The binder covers a patch of a hydrolase that is made mostly of loops. A stretch running through proline, serine, phenylalanine, proline and methionine into a run of glycines offers nonpolar surface and exposed backbone. Beside it lie an aspartate, a histidine, and a helix bearing a glutamate and an asparagine.

The target sequence is: MDTHSRYASLGFDSTKIGFGRRCGIVVVDFQRSLTDPSFPMGGGARIDAAVEATARLLAPARAAGLPVASCVTGYSSARDALRWKIADVENWILGTPGCDLDPRIHDPAYDTLVIKRAPSIFFQTGVSSFFTQEGVDTVIVTGCATSGCIRASVIDAFSHGFRVILPEECSGDHDAQTHAANLCDMGRRYADVMPLAEVLAHLESLPQAKTEAPVLP

The starting binder is a nanobody (VHH): QVQLQESGGGLVQAGGSLRLSCTVSGRIEGPNILGWFRQAAGKGREFVAAMNWDIDSTYHTDSVKGRFTISKDSAKNTMYLQMNSLKPEDTAVYYCAHFKKGTGLDDISNYDNWGQGTQVTVSS

This is the structural model for those sequences.
Amino acid sequence: MDTHSRYASLGFDSTKIGFGRRCGIVVVDFQRSLTDPSFPMGGGARIDAAVEATARLLAPARAAGLPVASCVTGYSSARDALRWKIADVENWILGTPGCDLDPRIHDPAYDTLVIKRAPSIFFQTGVSSFFTQEGVDTVIVTGCATSGCIRASVIDAFSHGFRVILPEECSGDHDAQTHAANLCDMGRRYADVMPLAEVLAHLESLPQAKTEAPVLP
Amino acid sequence: QVQLQESGGGLVQAGGSLRLSCTVSGRIEGPNILGWFRQAAGKGREFVAAMNWDIDSTYHTDSVKGRFTISKDSAKNTMYLQMNSLKPEDTAVYYCAHFKKGTGLDDISNYDNWGQGTQVTVSS
Repeated sequence: MDTHSRYASLGFDSTKIGFGRRCGIVVVDFQRSLTDPSFPMGGGARIDAAVEATARLLAPARAAGLPVASCVTGYSSARDALRWKIADVENWILGTPGCDLDPRIHDPAYDTLVIKRAPSIFFQTGVSSFFTQEGVDTVIVTGCATSGCIRASVIDAFSHGFRVILPEECSGDHDAQTHAANLCDMGRRYADVMPLAEVLAHLESLPQAKTEAPVLP
Repeated sequence: QVQLQESGGGLVQAGGSLRLSCTVSGRIEGPNILGWFRQAAGKGREFVAAMNWDIDSTYHTDSVKGRFTISKDSAKNTMYLQMNSLKPEDTAVYYCAHFKKGTGLDDISNYDNWGQGTQVTVSS
């Protein structure tokens, strides 16, 4: 009996969560230090594919007027950084290019910028309250890395009581086996892991929003 | 300490191709990233391309994009630079080096353990 059949026989992945009344999109850590090949840990085919897939998702999401929260992991200085076991932390200093969002996915006129200190976009940030204010009951999770900040963010969205959707092409990691294992684990317990095409079909079925500027901060 | 040795240079006509090799001996400490630089006569050493061996990410300077391809053979512990559509402006001594630490792959100050270099001459 293979691993997939073993979990199914134990009752994991026994229900679908589905889309609720209103989606909100999180984009986790598509910052240049991780997506730009001019940086030591930046890029690679798997990350690049996830950025491009996420860009395809964000266009109809914004056209439907859905809230988009995009984060960087960033610190004011090396002293301020958490004790990551990842050398790339030196590129996570606010105000430096490594903390700039990838222009393929970021729309600074529309998106809500989130600066996070920890793996989850929800941990000690305003994302939960922002989505509550927007009437969101369903979180679509995109970004990198599948085994790290994505998994942490999915678990936190679930723990806050959101329906969680994970378009599998919009999540990137550096290792195919690690990526696949983490998608399976999340899909067994916390999220509907589905092809991007299904998520796009849902988003494109939504009424288009008016293009009016938001009322002031 | 890691040691790097370039080979494969030579004389080639414009429009031709050449493949350089960078053989790695010893243990790389720090990031598993190697880069190619070149130095034309009377000029400073400039960045050409780099590769992160762990994630197969590659980065090329704009002037060689589409013409040069960096690759690796892990079994032979060797990095390659395939140079196609060569121009007289590509004439230089080509060096490989190890990226030790820092933010930009194109920043020469972030590299150490330089090889001895191999001459590439492109005739018009």

Residues are numbered sequentially along each chain, not by an antibody scheme. All structures here are predicted, and the binding outcomes are computed from their interfaces, not measured.

At the start, the target's Pro40 meets all three binder loops. Ile33 of CDR1 and Phe99 and Leu105 of CDR3 lie against it, and Asn52 of CDR2 hydrogen bonds to its backbone. The rest of the CDR2 contact is with the target's Pro37, Ser38, Gly42 and His174. CDR3 also covers the target's Ser38 and Phe39 and reaches the helix at Glu90 and Asn91, where the binder's Lys101 forms a salt bridge with Glu90.

The first mutant changes Asp107 to Lys in CDR3, where the aspartate has no steady contact with the target. The result is a predicted gain, and Lys107 is carried into the running best. The lysine makes no lasting contact either, so the contacts do not explain the gain. A more positive CDR3 may suit a site that includes the target's Asp88 and Glu90, or the loop may settle differently.

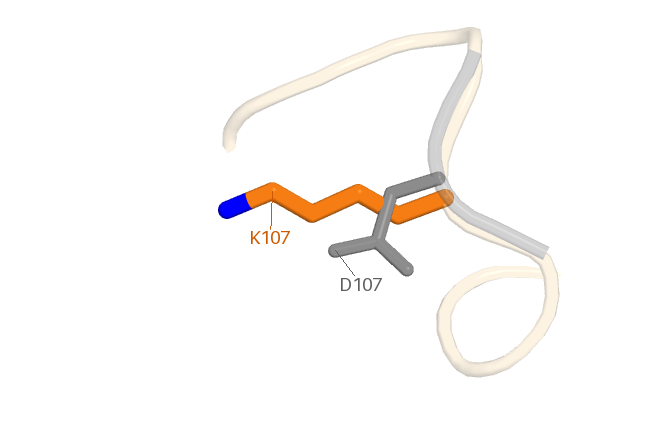
Asp107 to Lys, with no target residue near enough to draw; in the close-ups the old side chain is gray, the new one orange and target residues blue. Dashes in these pictures mark polar contacts in a single prediction; the text counts only contacts that most of the models share.

Next comes Ile33 to Val, shortening the CDR1 side chain that rests on the target's Pro40. Predicted binding is much weaker, and the running best is unchanged. The mutant has no reliable modelled pose, so its contacts cannot be read. Valine is only one carbon smaller, which suggests that the fit against the proline ring depends on the full reach of isoleucine.

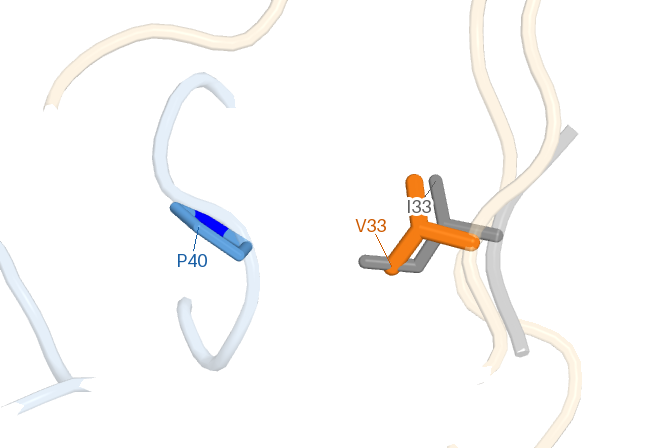
Ile33 to Val beside the target's Pro40.

Ser57 to Leu and Thr58 to Ile in CDR2 are combined with Lys101 to Tyr in CDR3. Ser57 hydrogen bonds to the backbone of the target's Gly42, and Thr58 grazes the target's Pro37. Lys101, in the running best, only brushes Glu90. Together the replacements are expected to reduce affinity sharply, and none is kept. No trustworthy pose emerges. Leucine cannot make the serine's hydrogen bond and tyrosine gives up a charge near an acid, but neither can be singled out as the cause.

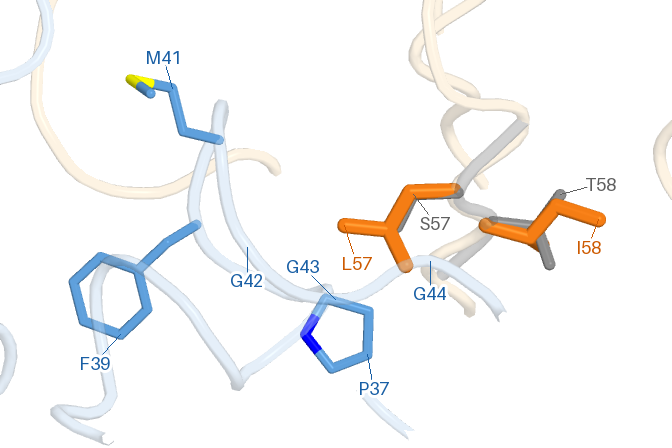
Ser57 to Leu and Thr58 to Ile, superimposed on the earlier design's pose, near the target's Pro37, Phe39 and Met41 to Gly44.

Another mutant changes only Lys101 to Gly, removing the side chain that lightly touches the target's Glu90. The predicted effect is negative, so the lysine stays. Gly101 has no steady target contact, and the binder's Thr103 loses its packing against the target's Asn91. The lysine may matter both for its charge and for holding this part of CDR3 in shape, since glycine loosens a backbone.

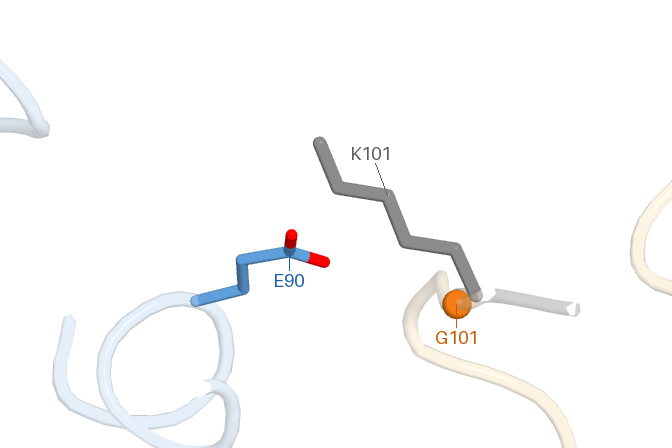
Lys101 to Gly with the target's Glu90.

Phe99 to Tyr adds a hydroxyl to the CDR3 ring that lies against the target's Pro40. This replacement is predicted to be neutral and is not adopted here. Tyr99 meets the same proline. Aromatic faces pair well with proline rings, and the hydroxyl seems neither to help nor to interfere.

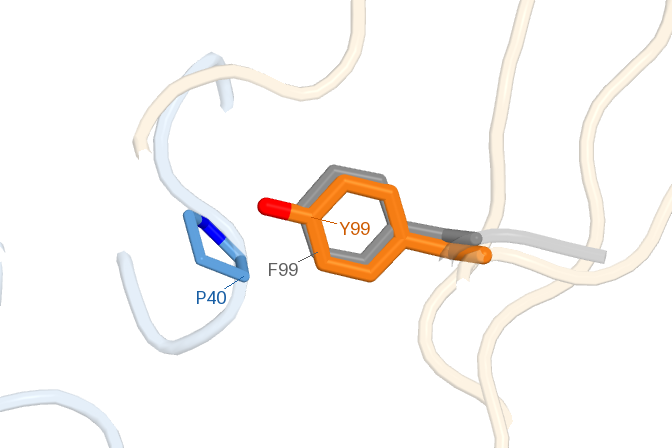
Phe99 to Tyr against the target's Pro40.

Gly102 to Tyr puts a large ring on a CDR3 residue whose backbone hydrogen bonds to the target's Glu90. A large loss is predicted, and the glycine is retained. The mutant cannot be placed on the target with confidence. With the backbone this close to the helix, there may be little room for a bulky side chain, or the turn may need a conformation that glycine adopts most easily.

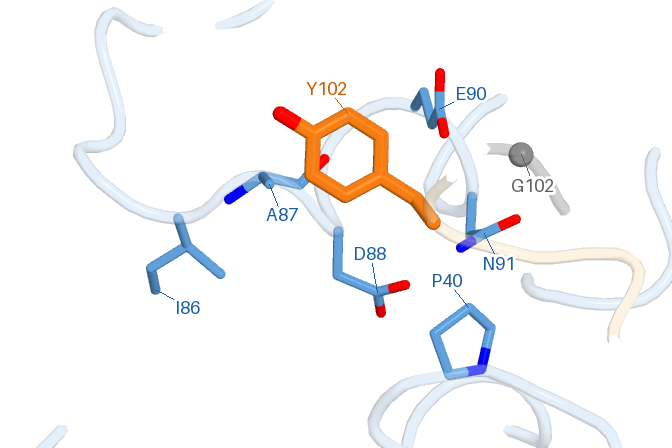
Gly102 to Tyr, superimposed on the earlier design's pose, among the target's Pro40, Ile86, Ala87, Asp88, Glu90 and Asn91.

The next mutant combines Phe99 to Tyr, Thr103 to Ser and Gly104 to Thr, all in CDR3. Phe99 lies on the target's Pro40, Thr103 rests against Asn91, and Gly104 makes only glancing contact with Ser38. Predicted binding is stronger, and all three replacements enter the running best. Tyr99 stays on Pro40, the backbone of Ser103 hydrogen bonds to Asn91, and Thr104 packs against the target's Phe39. Because Tyr99 alone is predicted to be neutral, the gain probably comes from positions 103 and 104, where threonine supplies nonpolar surface that glycine lacks.

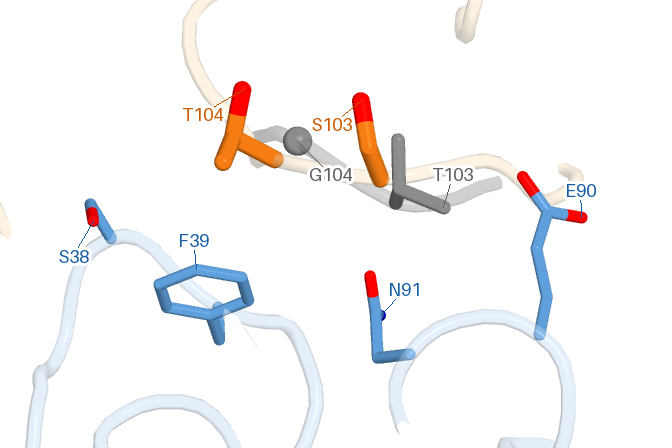
Thr103 to Ser and Gly104 to Thr with the target's Ser38, Phe39, Glu90 and Asn91.

Pro31 to Tyr in CDR1 is then tried with Tyr99 to Phe and Thr104 to Gly in CDR3. Pro31 has no steady target contact, while Tyr99 lies on the target's Pro40 and Thr104 on its Phe39. The combination is predicted to be deleterious and is set aside. Tyr31 reaches the target's Pro40 and Ala87 and hydrogen bonds to Glu90, Phe99 remains on Pro40, and the binder's Ile55 gains contact with Met41. Gly104, however, only skims Ser38, and Ser103 trades its backbone bond to Asn91 for packing on Phe39. The new contacts may fail to compensate for a rearranged CDR3 tip, though losing the proline could also unsettle CDR1.

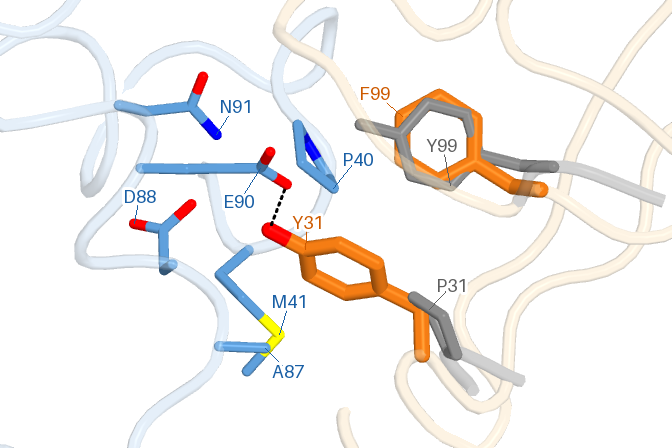
Pro31 to Tyr and Tyr99 to Phe near the target's Pro40, Met41, Ala87, Asp88, Glu90 and Asn91.

Trp53 to Gly and Ile55 to Leu in CDR2 come together with Ser109 to Gly in CDR3. Of the old residues, only Ile55 steadily touches the target, at His174. This set is expected to enhance affinity and becomes the running best. Leu55 lies against both Met41 and His174 of the target, neither glycine makes a steady contact, and the binder's Ser57 loses its hydrogen bond to Gly42. Leucine branches farther from the backbone than isoleucine and may span the two target residues better. The glycines could also help by letting the loops adjust, so the credit cannot be divided.

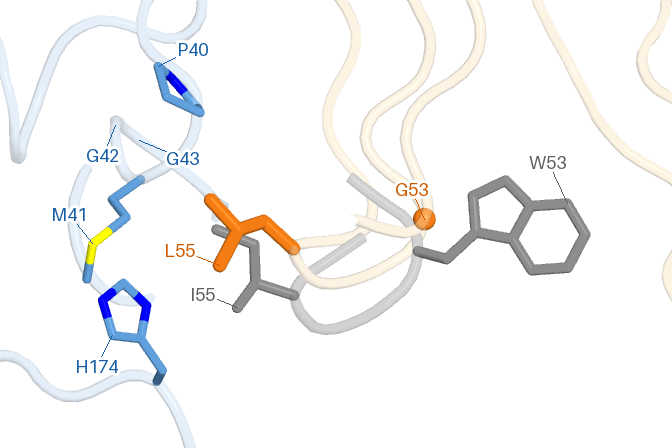
Ile55 to Leu and Trp53 to Gly with the target's Pro40 to Gly43 and His174.

Ser103 to Thr restores a methyl group to the CDR3 residue whose backbone bonds to the target's Asn91. Predicted binding is essentially unchanged, and the running best keeps serine. Thr103 makes backbone hydrogen bonds to both Glu90 and Asn91. The position seems to work through its main chain and to accept either small hydroxyl side chain. This points indirectly to Thr104 as the likelier source of the earlier predicted gain at the CDR3 tip.

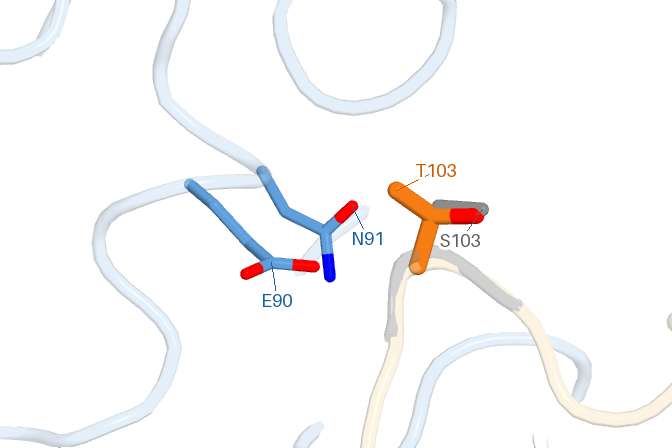
Ser103 to Thr beside the target's Glu90 and Asn91.

A further mutant joins Ser57 to Gly and Tyr59 to Phe in CDR2 with Leu105 to Gln in CDR3. Ser57 now just grazes the target's Pro37, Gly42 and Gly44, and Tyr59 covers Pro37 and Ser38. Leu105 lies across Ser38, Phe39 and Pro40, with a backbone-to-backbone hydrogen bond to Ser38. The predicted effect is strongly negative, and the mutant is dropped. Gly57 has no steady contact, and Phe59 keeps Ser38 but loses Pro37. Gln105 retains the Ser38 bond and adds bonds to the backbone of Pro37 and Phe39, while the binder's Gly102 gains a backbone bond to Asn91. Yet Gln105 no longer packs against Pro40. Extra hydrogen bonds, which must compete with water, apparently do not make up for lost cover over the prolines, although no single replacement is isolated.

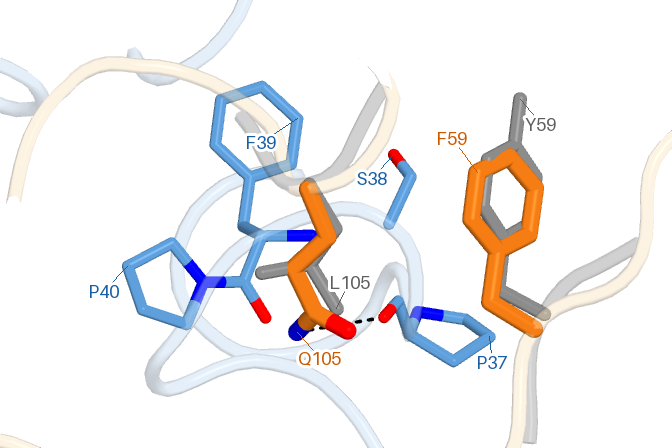
Leu105 to Gln and Tyr59 to Phe along the target's Pro37, Ser38, Phe39 and Pro40.

Asn52 to Ser and Tyr59 to Trp in CDR2 are paired with Thr104 to Asn in CDR3. Asn52 hydrogen bonds to the backbone of the target's Pro40, Tyr59 rests on Pro37 and Ser38, and Thr104 now contacts both Ser38 and Phe39. Predicted binding is far weaker, leaving the running best as it is. The modelled pose is too uncertain to interpret. Serine may be too short to reach the Pro40 backbone, asparagine may suit Phe39 poorly, and tryptophan needs more room, so any of them could contribute.

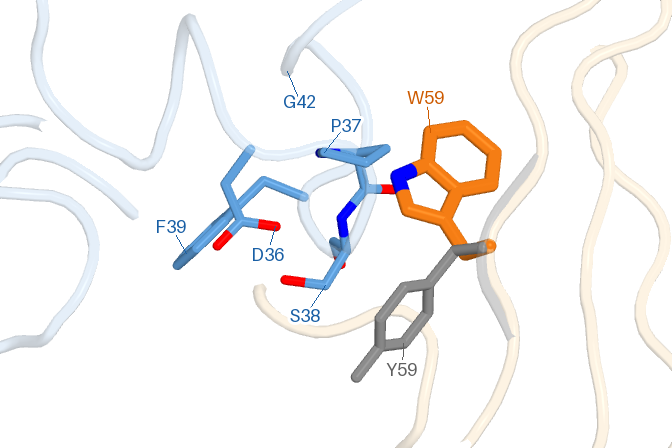
Tyr59 to Trp, superimposed on the earlier design's pose, by the target's Asp36 to Phe39 and Gly42.

Tyr59 to Trp appears again, now with Ser57 to Ala and Leu105 to Ile. The old residues line the same target loop, with Tyr59 on Pro37 and Ser38, Leu105 on Ser38 through Pro40, and Ser57 lightly touching Pro37 and the glycines. The outcome is a predicted loss, and nothing is carried forward. Ala57 still only skims the loop, and Trp59 holds both of the tyrosine's partners, so tryptophan is compatible with a pose. Ile105 keeps the backbone bond and the packing with Ser38 and Pro40, but loses Phe39. That gap is a plausible cause, suggesting that shape matters at 105 as well as hydrophobicity.

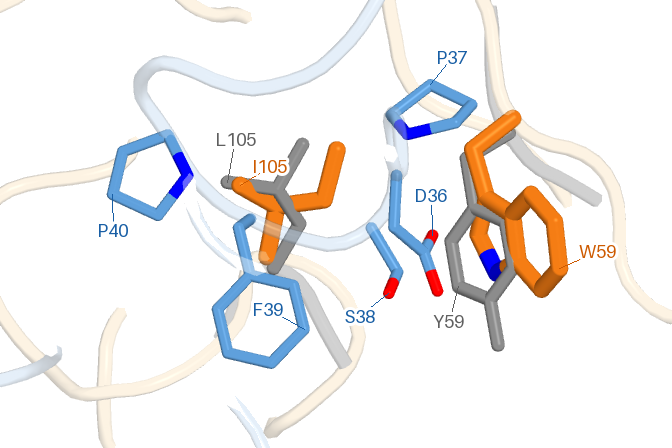
Leu105 to Ile and Tyr59 to Trp with the target's Asp36 to Pro40.

Ser57 to Asn and Tyr59 to Leu are tested with Gly102 to Arg. Ser57 brushes the target's Pro37, Gly42 and Gly44, and Tyr59 covers Pro37 and Ser38. Gly102 at this stage sits in faint contact with the target's Pro40, Asp88, Glu90 and Asn91. The mutant is predicted to be highly deleterious and is not kept. Asn57 bonds to the Gly42 backbone and meets Gly44, while Leu59 retains only Ser38. Arg102 lies against Ala87 and Glu90 and makes a backbone bond to Asn91, which the binder's Ser103 loses. No salt bridge appears despite the nearby acids. As with tyrosine, bulk at 102 may displace the CDR3 tip, and uncovering Pro37 may add to the cost.

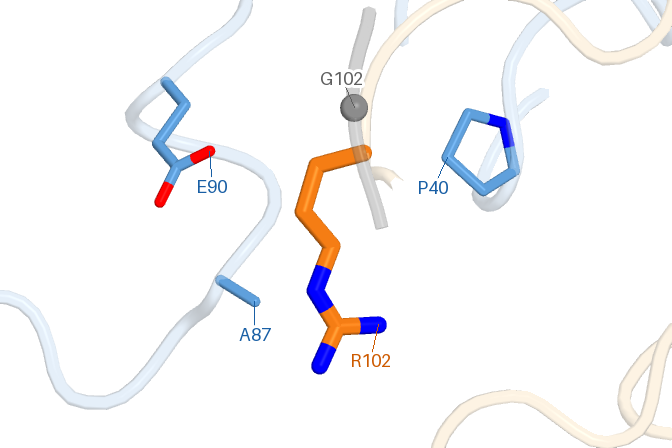
Gly102 to Arg near the target's Pro40, Ala87 and Glu90.

Ile33 to Phe enlarges the CDR1 side chain that sits against the target's Pro40. It is expected to reduce affinity greatly, so isoleucine remains. Phe33 still meets Pro40, and the contacts alone do not account for the loss. Since both a smaller and a larger side chain fare badly, the likeliest reading is a snug space that isoleucine fits closely.

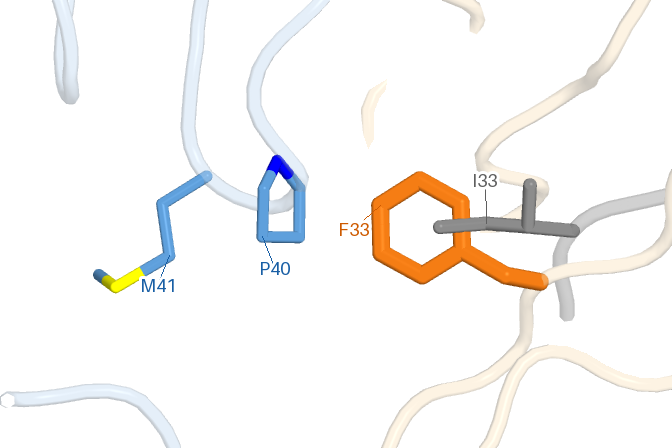
Ile33 to Phe beside the target's Pro40 and Met41.

The best design overall carries Trp53 to Gly, Ile55 to Leu, Phe99 to Tyr, Thr103 to Ser, Gly104 to Thr, Asp107 to Lys and Ser109 to Gly. Its predicted binding is far stronger than that of the starting nanobody, and its interface is modelled with confidence.

Its sequence is: QVQLQESGGGLVQAGGSLRLSCTVSGRIEGPNILGWFRQAAGKGREFVAAMNGDLDSTYHTDSVKGRFTISKDSAKNTMYLQMNSLKPEDTAVYYCAHYKKGSTLDKIGNYDNWGQGTQVTVSS

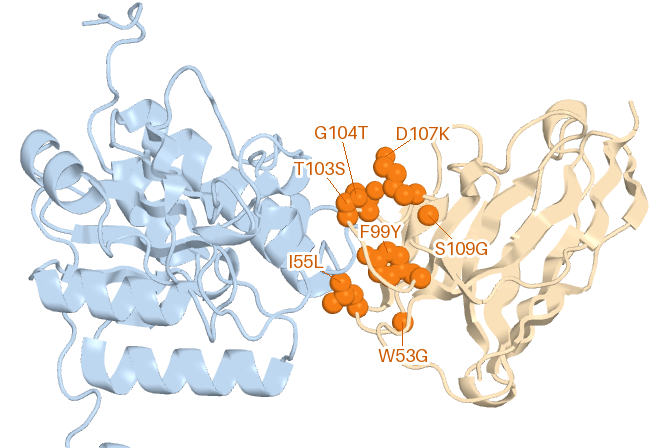
The whole final complex, with the target pale blue, the binder pale orange and side chains that differ from the start as orange spheres.

The predictions favor a binder that fits closely around the target's loop from Pro37 to Met41, with Pro40 at the center. Around that proline they favor isoleucine at binder position 33, either phenylalanine or tyrosine at 99, and leucine at 105, which also covers Ser38 and Phe39 and pairs with the Ser38 backbone. Asn52 supplies the hydrogen bond to the Pro40 backbone. Tyr59 over Pro37 and Ser38, Thr104 against Ser38 and Phe39, and Leu55 across Met41 and His174 extend the fit. The evidence for positions 52, 55, 59, 104 and 105 comes only from combined replacements, so those preferences are less certain.

Toward the target's Glu90 and Asn91, the predictions favor a compact CDR3 tip, with lysine at 101, glycine at 102 and serine or threonine at 103 offering its backbone to Asn91. They also prefer lysine to aspartate at 107, without a direct contact. They argue against resizing Ile33, adding bulk at 102, stripping the side chain from 101, and trading close nonpolar contact with Pro37, Phe39 or Pro40 for extra hydrogen bonds.